Researcher: The target is an oxidoreductase-like domain-containing protein from Betaproteobacteria: MPAVTEPLLADLPAARATFDALQRRARDAGVVLRAPPPEPVGCCGRGCNGCVWEGFYAAATWWRDDALQQLDG

The starting antibody Fv, numbered sequentially along each chain, is: VH: EVQLVESGAEVKKPGSSVKVSCKASGGIFIYSVISWVRQAPGQGLEWMGRIVVFFDLARYAQKFQGRVTITADESTSTAYMELSSLRSEDTAVYYCARVPLAHARRGLEYWGQGTTVTVSS VL: QSALTQPASVSGSLGQSVTISCTGTSSNIGGYGGVSWYQQHPGKAPNLMIYDSNRASGVSNRFSGSKSGNTASLTISGLQAEDEADYYCSSMTRNKLRVFGGGTKLTVL

Here is the predicted structure of the unmutated complex.
């Protein structure tokens, strides 16, 4: 049975590590992935604009799930 | 304040197509999931599909696969639903609904006012 | 045919409690879940009331939601006249598609 859920990406180091790892796997497999969401500018992940960073982490999580589907499929 | 304003009522002939718009204001449009839900007269709610705006990626209920197309235009903060090969059974009120991508599992938080589409000869 | 089964109607007297059931399968309510409840007054768009066991913003604490196995429940306590409406449950499948119940008309006596 495939994994039902993956943990949410909720911090920048985890998001970056995930982007790097999956893009490397895609290159090795000859798979073209969507571009990952760009990091918001000007503020860090906490205490700045919560809605912008919340949106970024939601998009990063969705991107990871989509990339895994492409790589496993 | 999140608001969704849909286009006006439509009267269509069988076999034609309809395209309903849903203009969003408030929030960050690209981090939205926009769903379309219809309700035939005297009937319940029927989910048609949704688009994850940032990724321009739509998914549809099996019943509508092949007849429905959901799109979004970031520059106007507007989502669209087009239903083709219309039949009398497609007469309904068509709602758009919006949820932030971060809340996608919470259900449909914001709703448009609904667009009546009538399909008749 | 609705993917989730709700009673067509329920009724209760002012001040009483009612529970509306919503039964699905292991592929929706019992599996992926994501259960939500909507109130719809005549001529108006639905309003999100409950998602899983949480109340949506501005929703009275008289409304509560729960789930056991393949069945979700909406309980409305202290019934008031404005609670008279149609109520729909909804759930998600593992493909991130959504399904609705057939709706329940609540009559307040």
């Amino acid at each position: 049975m495939p994994a039902v859920t993956e943990p949410l990406l909720a911090d920048l180091p985890a998001a970056r590590a995930t982007f790097d790892a999956l893009q490397r796997r895609a290159r090795d497999a000859g798979v073209v992935l969507r571009a990952p969401p760009p990091e918001p500018v000007g503020c860090c992940g906490r205490g700045c604009n919560g809605c912008v960073w919340e949106g970024f982490y939601a998009a990063a999580t969705w991107w990871r799930d989509d990339a895994l589907q492409q790589l496993d499929g | 304040e999140v608001q969704l304003v849909e286009s006006g009522a439509e009267v269509k002939k069988p076999g034609s197509s309809v395209k309903v718009s849903c203009k969003a204001s408030g929030g960050i449009f690209i981090y939205s999931v926009i769903s379309w839900v219809r309700q035939a007269p005297g009937q319940g709610l029927e989910w048609m599909g949704r688009i994850v705006v940032f990724f321009d990626l739509a998914r549809y209920a099996q019943k509508f696969q092949g007849r429905v197309t959901i799109t979004a235009d970031e520059s106007t903060s507007t989502a669209y639903m087009e239903l083709s090969s219309l039949r009398s059974e497609d007469t309904a009120v068509y709602y758009c609904a919006r949820v932030p991508l971060a809340h996608a599992r919470r259900g449909l938080e914001y709703w448009g006012q609904g667009t009546t589409v009538t399909v008749s000869s | 045919q609705s993917a989730l089964t709700q009673p067509a109607s329920v009724s209760g007297s002012l001040g009483q409690s009612v529970t509306i059931s919503c039964t699905g399968t292991s592929s929706n309510i019992g599996g992926y879940g994501g259960v939500s409840w909507y109130q719809q007054h005549p001529g108006k768009a639905p309003n999100l009331m409950i998602y899983d066991s949480n109340r949506a913003s501005g929703v009275s604490n008289r409304f509560s939601g729960s789930k056991s196995g393949n069945t979700a429940s909406l309980t409305i306590s202290g019934l008031q006249a404005e609670d008279e409406a149609d109520y729909y449950c909804s759930s998600m499948t593992r493909n991130k598609l959504r399904v609705f119940g057939g709706g329940t008309k609540l009559t307040v006596l």

Modeller: All structures and binding effects here are computed, and would need experiments to confirm them.

Researcher: Is the mutant with F to L at heavy position 55 likely to gain or lose affinity?

Modeller: It is predicted to gain affinity. In CDR-H2, heavy F55 lies against target R34, A59, W62 and W63. Leucine keeps R34 and W63 and adds a backbone hydrogen bond to R34, while neighbouring heavy F54 gains contact with target A59 and W63. The smaller hydrophobic side chain may let the loop settle more snugly. This becomes the running best.

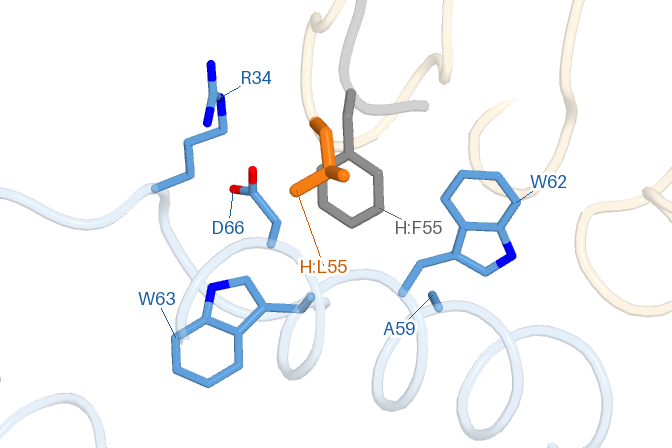
F to L at heavy position 55, with the old side chain gray, the new one orange, and target residues including R34, W62 and W63 blue. Here and below, any dashes link polar atoms that lie close in one sampled model; the text follows the consensus of the predictions, so the two can differ.

Researcher: Does R to M at heavy position 105 weaken the interaction?

Modeller: No, the predicted interaction is essentially unaffected. This CDR-H3 arginine only grazes target M1, and methionine finds no lasting partner, so little seems to be at stake. The running best keeps arginine.

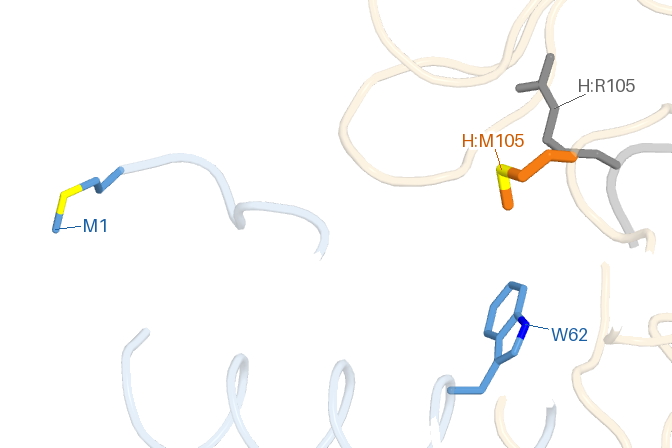
R to M at heavy position 105, with target M1 and W62.

Researcher: Is Y to F at heavy position 31 likely to make the binder stickier?

Modeller: Yes, it is predicted to be stickier. The CDR-H1 tyrosine rests on target G55, F56 and A59. Phenylalanine keeps these and also reaches target P37. Removing the hydroxyl plausibly suits this largely nonpolar patch. The change joins heavy L55 in the running best.

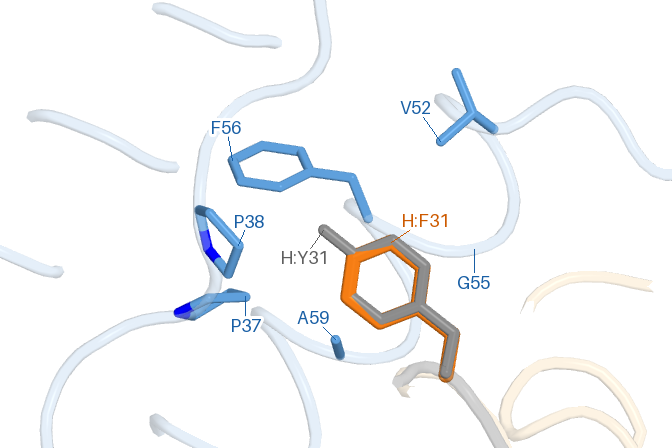
Y to F at heavy position 31, with target P37, G55, F56 and A59.

Researcher: Tell me whether K to W at light position 96 improves affinity.

Modeller: No, computed affinity is steady. In the running best, this CDR-L3 lysine has no stable contact. Tryptophan meets target M1, P2 and W62 and hydrogen bonds to D65, but the binder shifts and CDR-H1 loses contacts with target P37 and P38. The gains and losses may cancel, and the change is not kept.

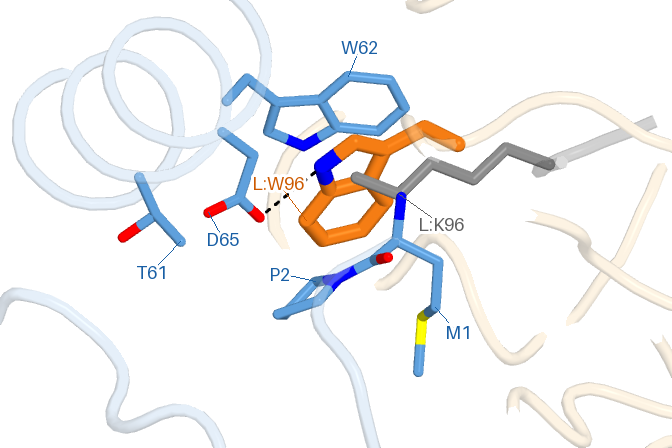
K to W at light position 96, with target M1, P2, W62 and D65.

Researcher: With R to M at light position 94, is binding tightened or loosened?

Modeller: Seemingly neither, according to the prediction. Neither side chain at this CDR-L3 position holds on to the target in this pose, which fits the lack of effect. Arginine stays.

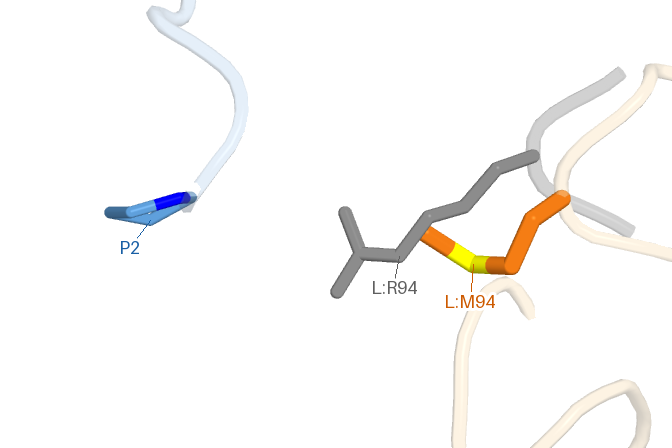
R to M at light position 94, with target P2.

Researcher: Assess whether L to N at heavy position 101 is likely to gain or lose affinity.

Modeller: A large loss is predicted. The CDR-H3 leucine sits against target A59 and W62, whereas asparagine only brushes E54, G55 and A58. The pose moves, and heavy A102 loses its contact with target E54. A polar amide is probably a poor substitute for leucine on this hydrophobic helix face. The running best keeps leucine.

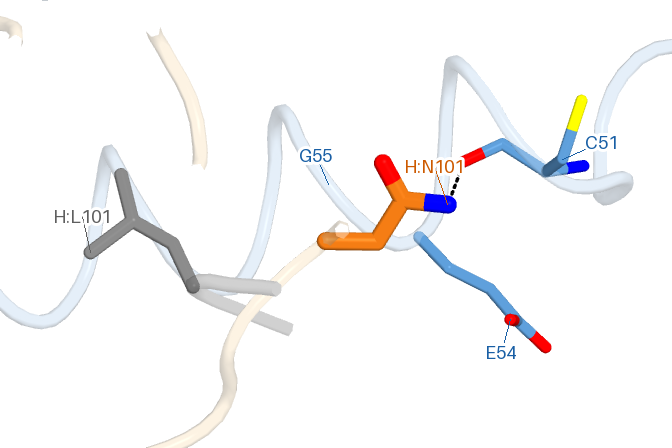
L to N at heavy position 101, with the old binder laid onto the new pose and target C51, E54 and G55 shown.

Researcher: Does L to F at heavy position 55 weaken the interaction?

Modeller: Yes, it weakens the modelled interaction. Restoring phenylalanine trades contacts with target R34 and W63 for P37, A59 and W62. The binder shifts, and heavy F31 loses target P37. This agrees with the first mutant and suggests that the ring fits less easily among its neighbours. Leucine stays.

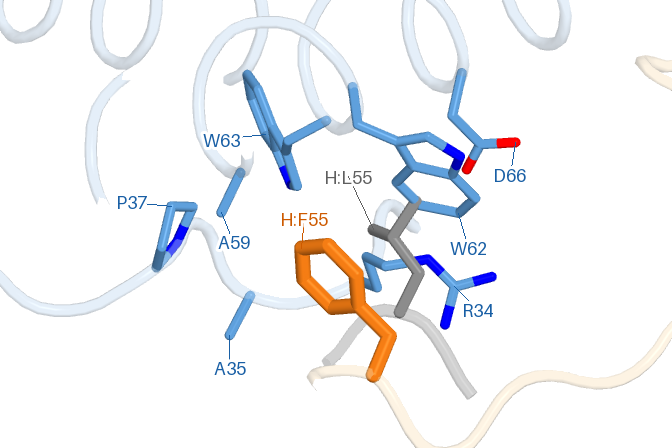
L to F at heavy position 55, with target R34, P37, A59, W62 and W63.

Researcher: Is L to H at heavy position 57 likely to make the binder stickier?

Modeller: No, it is expected to be less sticky. This CDR-H2 leucine leans on target R34. Histidine does too, and adds a hydrogen bond to target D66, so the contacts do not explain the loss. Possibly the new bond fails to repay the cost of taking a polar ring out of water. The change is dropped.

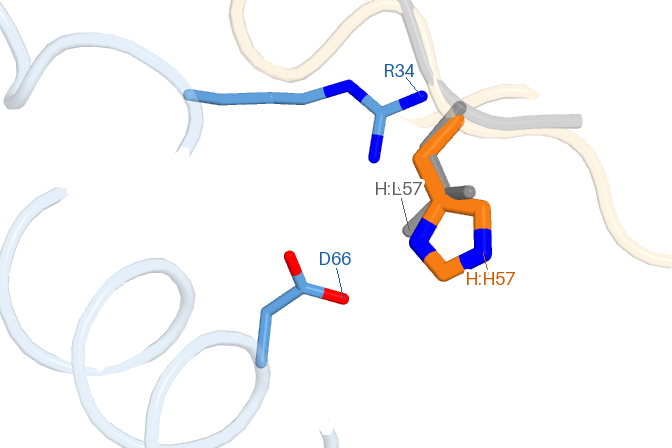
L to H at heavy position 57, with target R34 and D66.

Researcher: Tell me whether F to N at heavy position 31, together with F to W at heavy position 54, improves affinity.

Modeller: Yes, predicted affinity improves. Heavy F31 covers target P37, G55, F56 and A59, while asparagine makes no lasting contact. In CDR-H2, heavy F54 touches target P37, A59 and W63, and tryptophan instead covers G55, F56 and A59, much of the vacated patch. The pose shifts, bringing heavy V33 and R50 onto target W62 and heavy L55 onto target P37.

The larger ring may be taking over the job of heavy F31, but neither change is tested alone, so neither can take the credit. Both enter the running best.

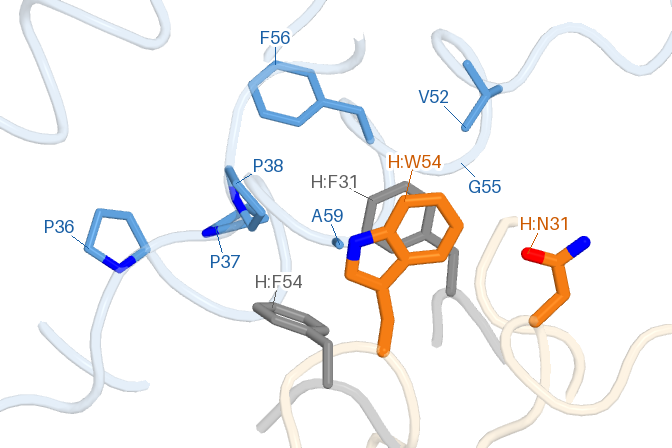
F to N at heavy position 31 and F to W at heavy position 54, with target P37, G55, F56 and A59.

Researcher: With L to F at heavy position 101, is binding tightened or loosened?

Modeller: Greatly loosened, by the look of the prediction. Phenylalanine retains leucine's contacts with target A58, A59 and W62, including the backbone hydrogen bond to W62, and adds G55. However, heavy D56 loses its salt bridge to target R34, and heavy R59 comes close to that same positive residue. The extra bulk may disturb charge pairing elsewhere. Since asparagine also fares badly, both shape and hydrophobicity seem to matter here. Leucine stays.

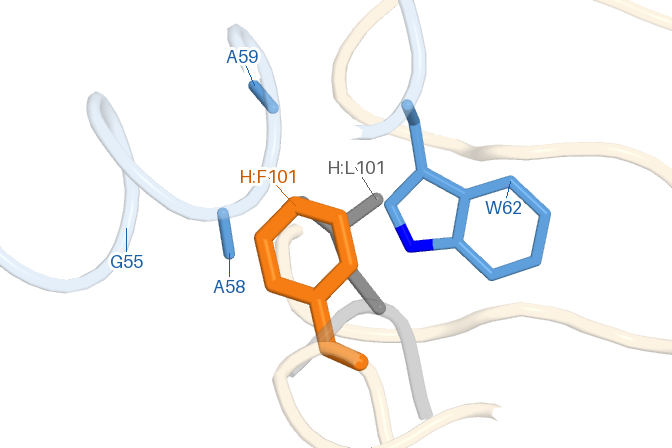
L to F at heavy position 101, with target G55, A58, A59 and W62.

Researcher: Is the mutant with L to Q at heavy position 55 likely to gain or lose affinity?

Modeller: It is predicted to lose a great deal. Leucine now nestles among target P37, A59, W62 and W63. The glutamine mutant has no reliable pose, so its contacts cannot be described. A polar amide presumably suits this nonpolar pocket poorly, and the running best is unchanged.

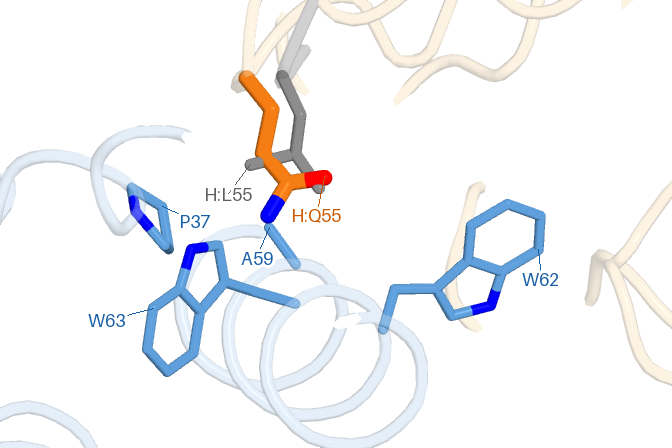
L to Q at heavy position 55, with target P37, A59, W62 and W63.

Researcher: Does R to T at light position 94 weaken the interaction?

Modeller: Yes, the computed interaction is weaker. Arginine now skims target A3, V4, D65 and D72, while threonine has no stable contact, and the salt bridge from heavy D56 to target R34 disappears. Arginine may offer some attraction to the acidic residues in this pose. Methionine is tolerated in the earlier pose, though, and such faint contacts leave the cause uncertain. Arginine is retained.

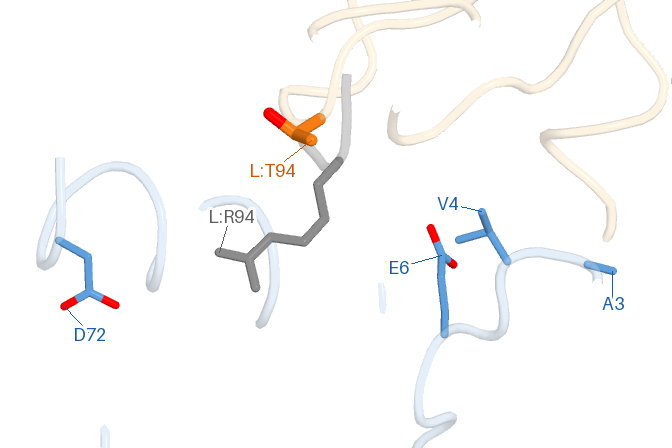
R to T at light position 94, with target A3, V4, E6 and D72.

Researcher: Is A to P at heavy position 102 likely to make the binder stickier?

Modeller: No, it is predicted to be far less sticky. Both residues merely graze target A58, but with proline, adjacent heavy L101 loses its backbone hydrogen bond to target W62. Heavy D56 also loses its salt bridge to target R34. Proline restricts the backbone and lacks an amide hydrogen, so it may distort CDR-H3. Alanine stays.

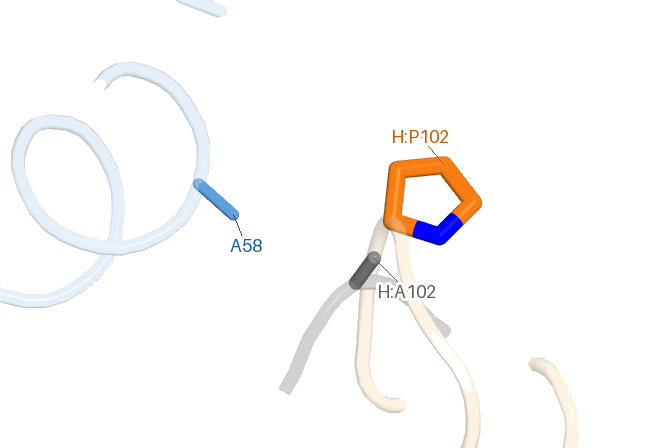
A to P at heavy position 102, with target A58.

Researcher: Tell me whether V to L at heavy position 52, with R to N at heavy position 59, improves affinity.

Modeller: No, modelled affinity drops. Both positions lie in CDR-H2. Leucine touches target W62 as valine does, but asparagine gives up arginine's salt bridge to target D66. As the pose shifts, heavy W54 gains target P37 and P38, while heavy V33 leaves target W62. The heavy L101 hydrogen bond and heavy D56 salt bridge also go. Lost charge, added bulk or both could be responsible, and neither change is kept.

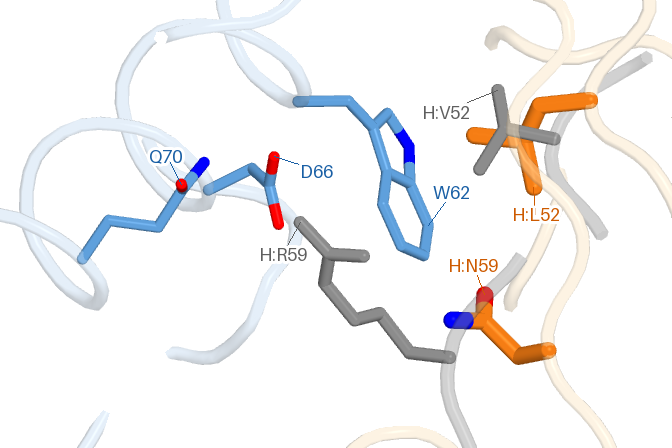
V to L at heavy position 52 and R to N at heavy position 59, with target W62, D66 and Q70.

Researcher: With K to H at light position 96, is binding tightened or loosened?

Modeller: Loosened, going by the prediction. In the running best, lysine now lies against target W62 and forms a salt bridge with D65. Histidine keeps the W62 contact but offers D65 only a hydrogen bond, and heavy D56 again loses its bridge to target R34. A mostly neutral histidine is probably a poorer partner for aspartate. The earlier tolerance of tryptophan may reflect a pose with no lysine salt bridge to lose. Lysine stays.

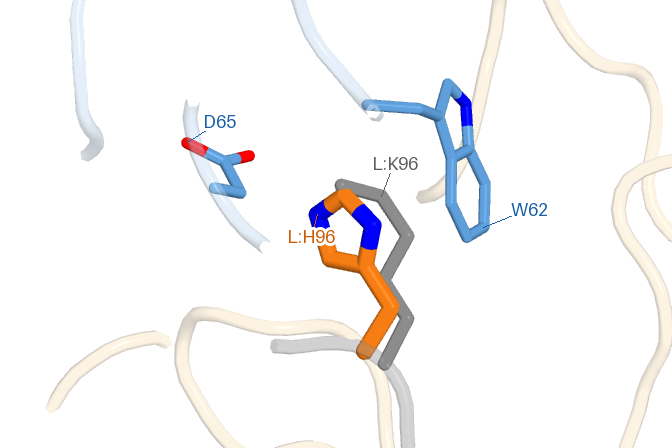
K to H at light position 96, with target W62 and D65.

Researcher: Which design is best overall?

Modeller: It is the one carrying Y to N at heavy position 31, F to W at heavy position 54 and F to L at heavy position 55. It is predicted to bind far better than the start, with moderate confidence in the modelled interface.

Its sequence is: VH: EVQLVESGAEVKKPGSSVKVSCKASGGIFINSVISWVRQAPGQGLEWMGRIVVWLDLARYAQKFQGRVTITADESTSTAYMELSSLRSEDTAVYYCARVPLAHARRGLEYWGQGTTVTVSS VL: QSALTQPASVSGSLGQSVTISCTGTSSNIGGYGGVSWYQQHPGKAPNLMIYDSNRASGVSNRFSGSKSGNTASLTISGLQAEDEADYYCSSMTRNKLRVFGGGTKLTVL

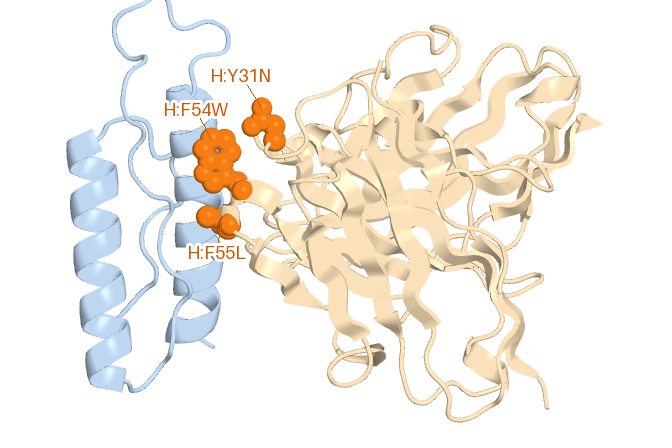
The whole final complex, with the target pale blue, the binder pale orange, and side chains that differ from the start as orange spheres.

Researcher: What does this target want from a binder?

Modeller: The predictions favor closely fitted hydrophobic cover over the target's helical face from G55 to W63. Leucine is preferred at heavy positions 55 and 101, and an aromatic ring over target G55 and F56, supplied by heavy W54 when paired with heavy N31. Target W62 is the hub, surrounded by both leucines, heavy V33, R50, V52 and A104, and light K96.

Around that core, they favor complementary charges: heavy D56 with target R34, heavy R59 with target D66, and light K96 with target D65. The first pair disappears in several poorer mutants, although heavy D56 itself is never changed.

They disfavor polar amides or phenylalanine at heavy 55 and 101, proline at heavy 102, histidine at heavy 57 or light 96, and threonine at light 94. Extra contacts alone do not ensure better predicted binding, especially when existing packing or charge pairs are lost in exchange.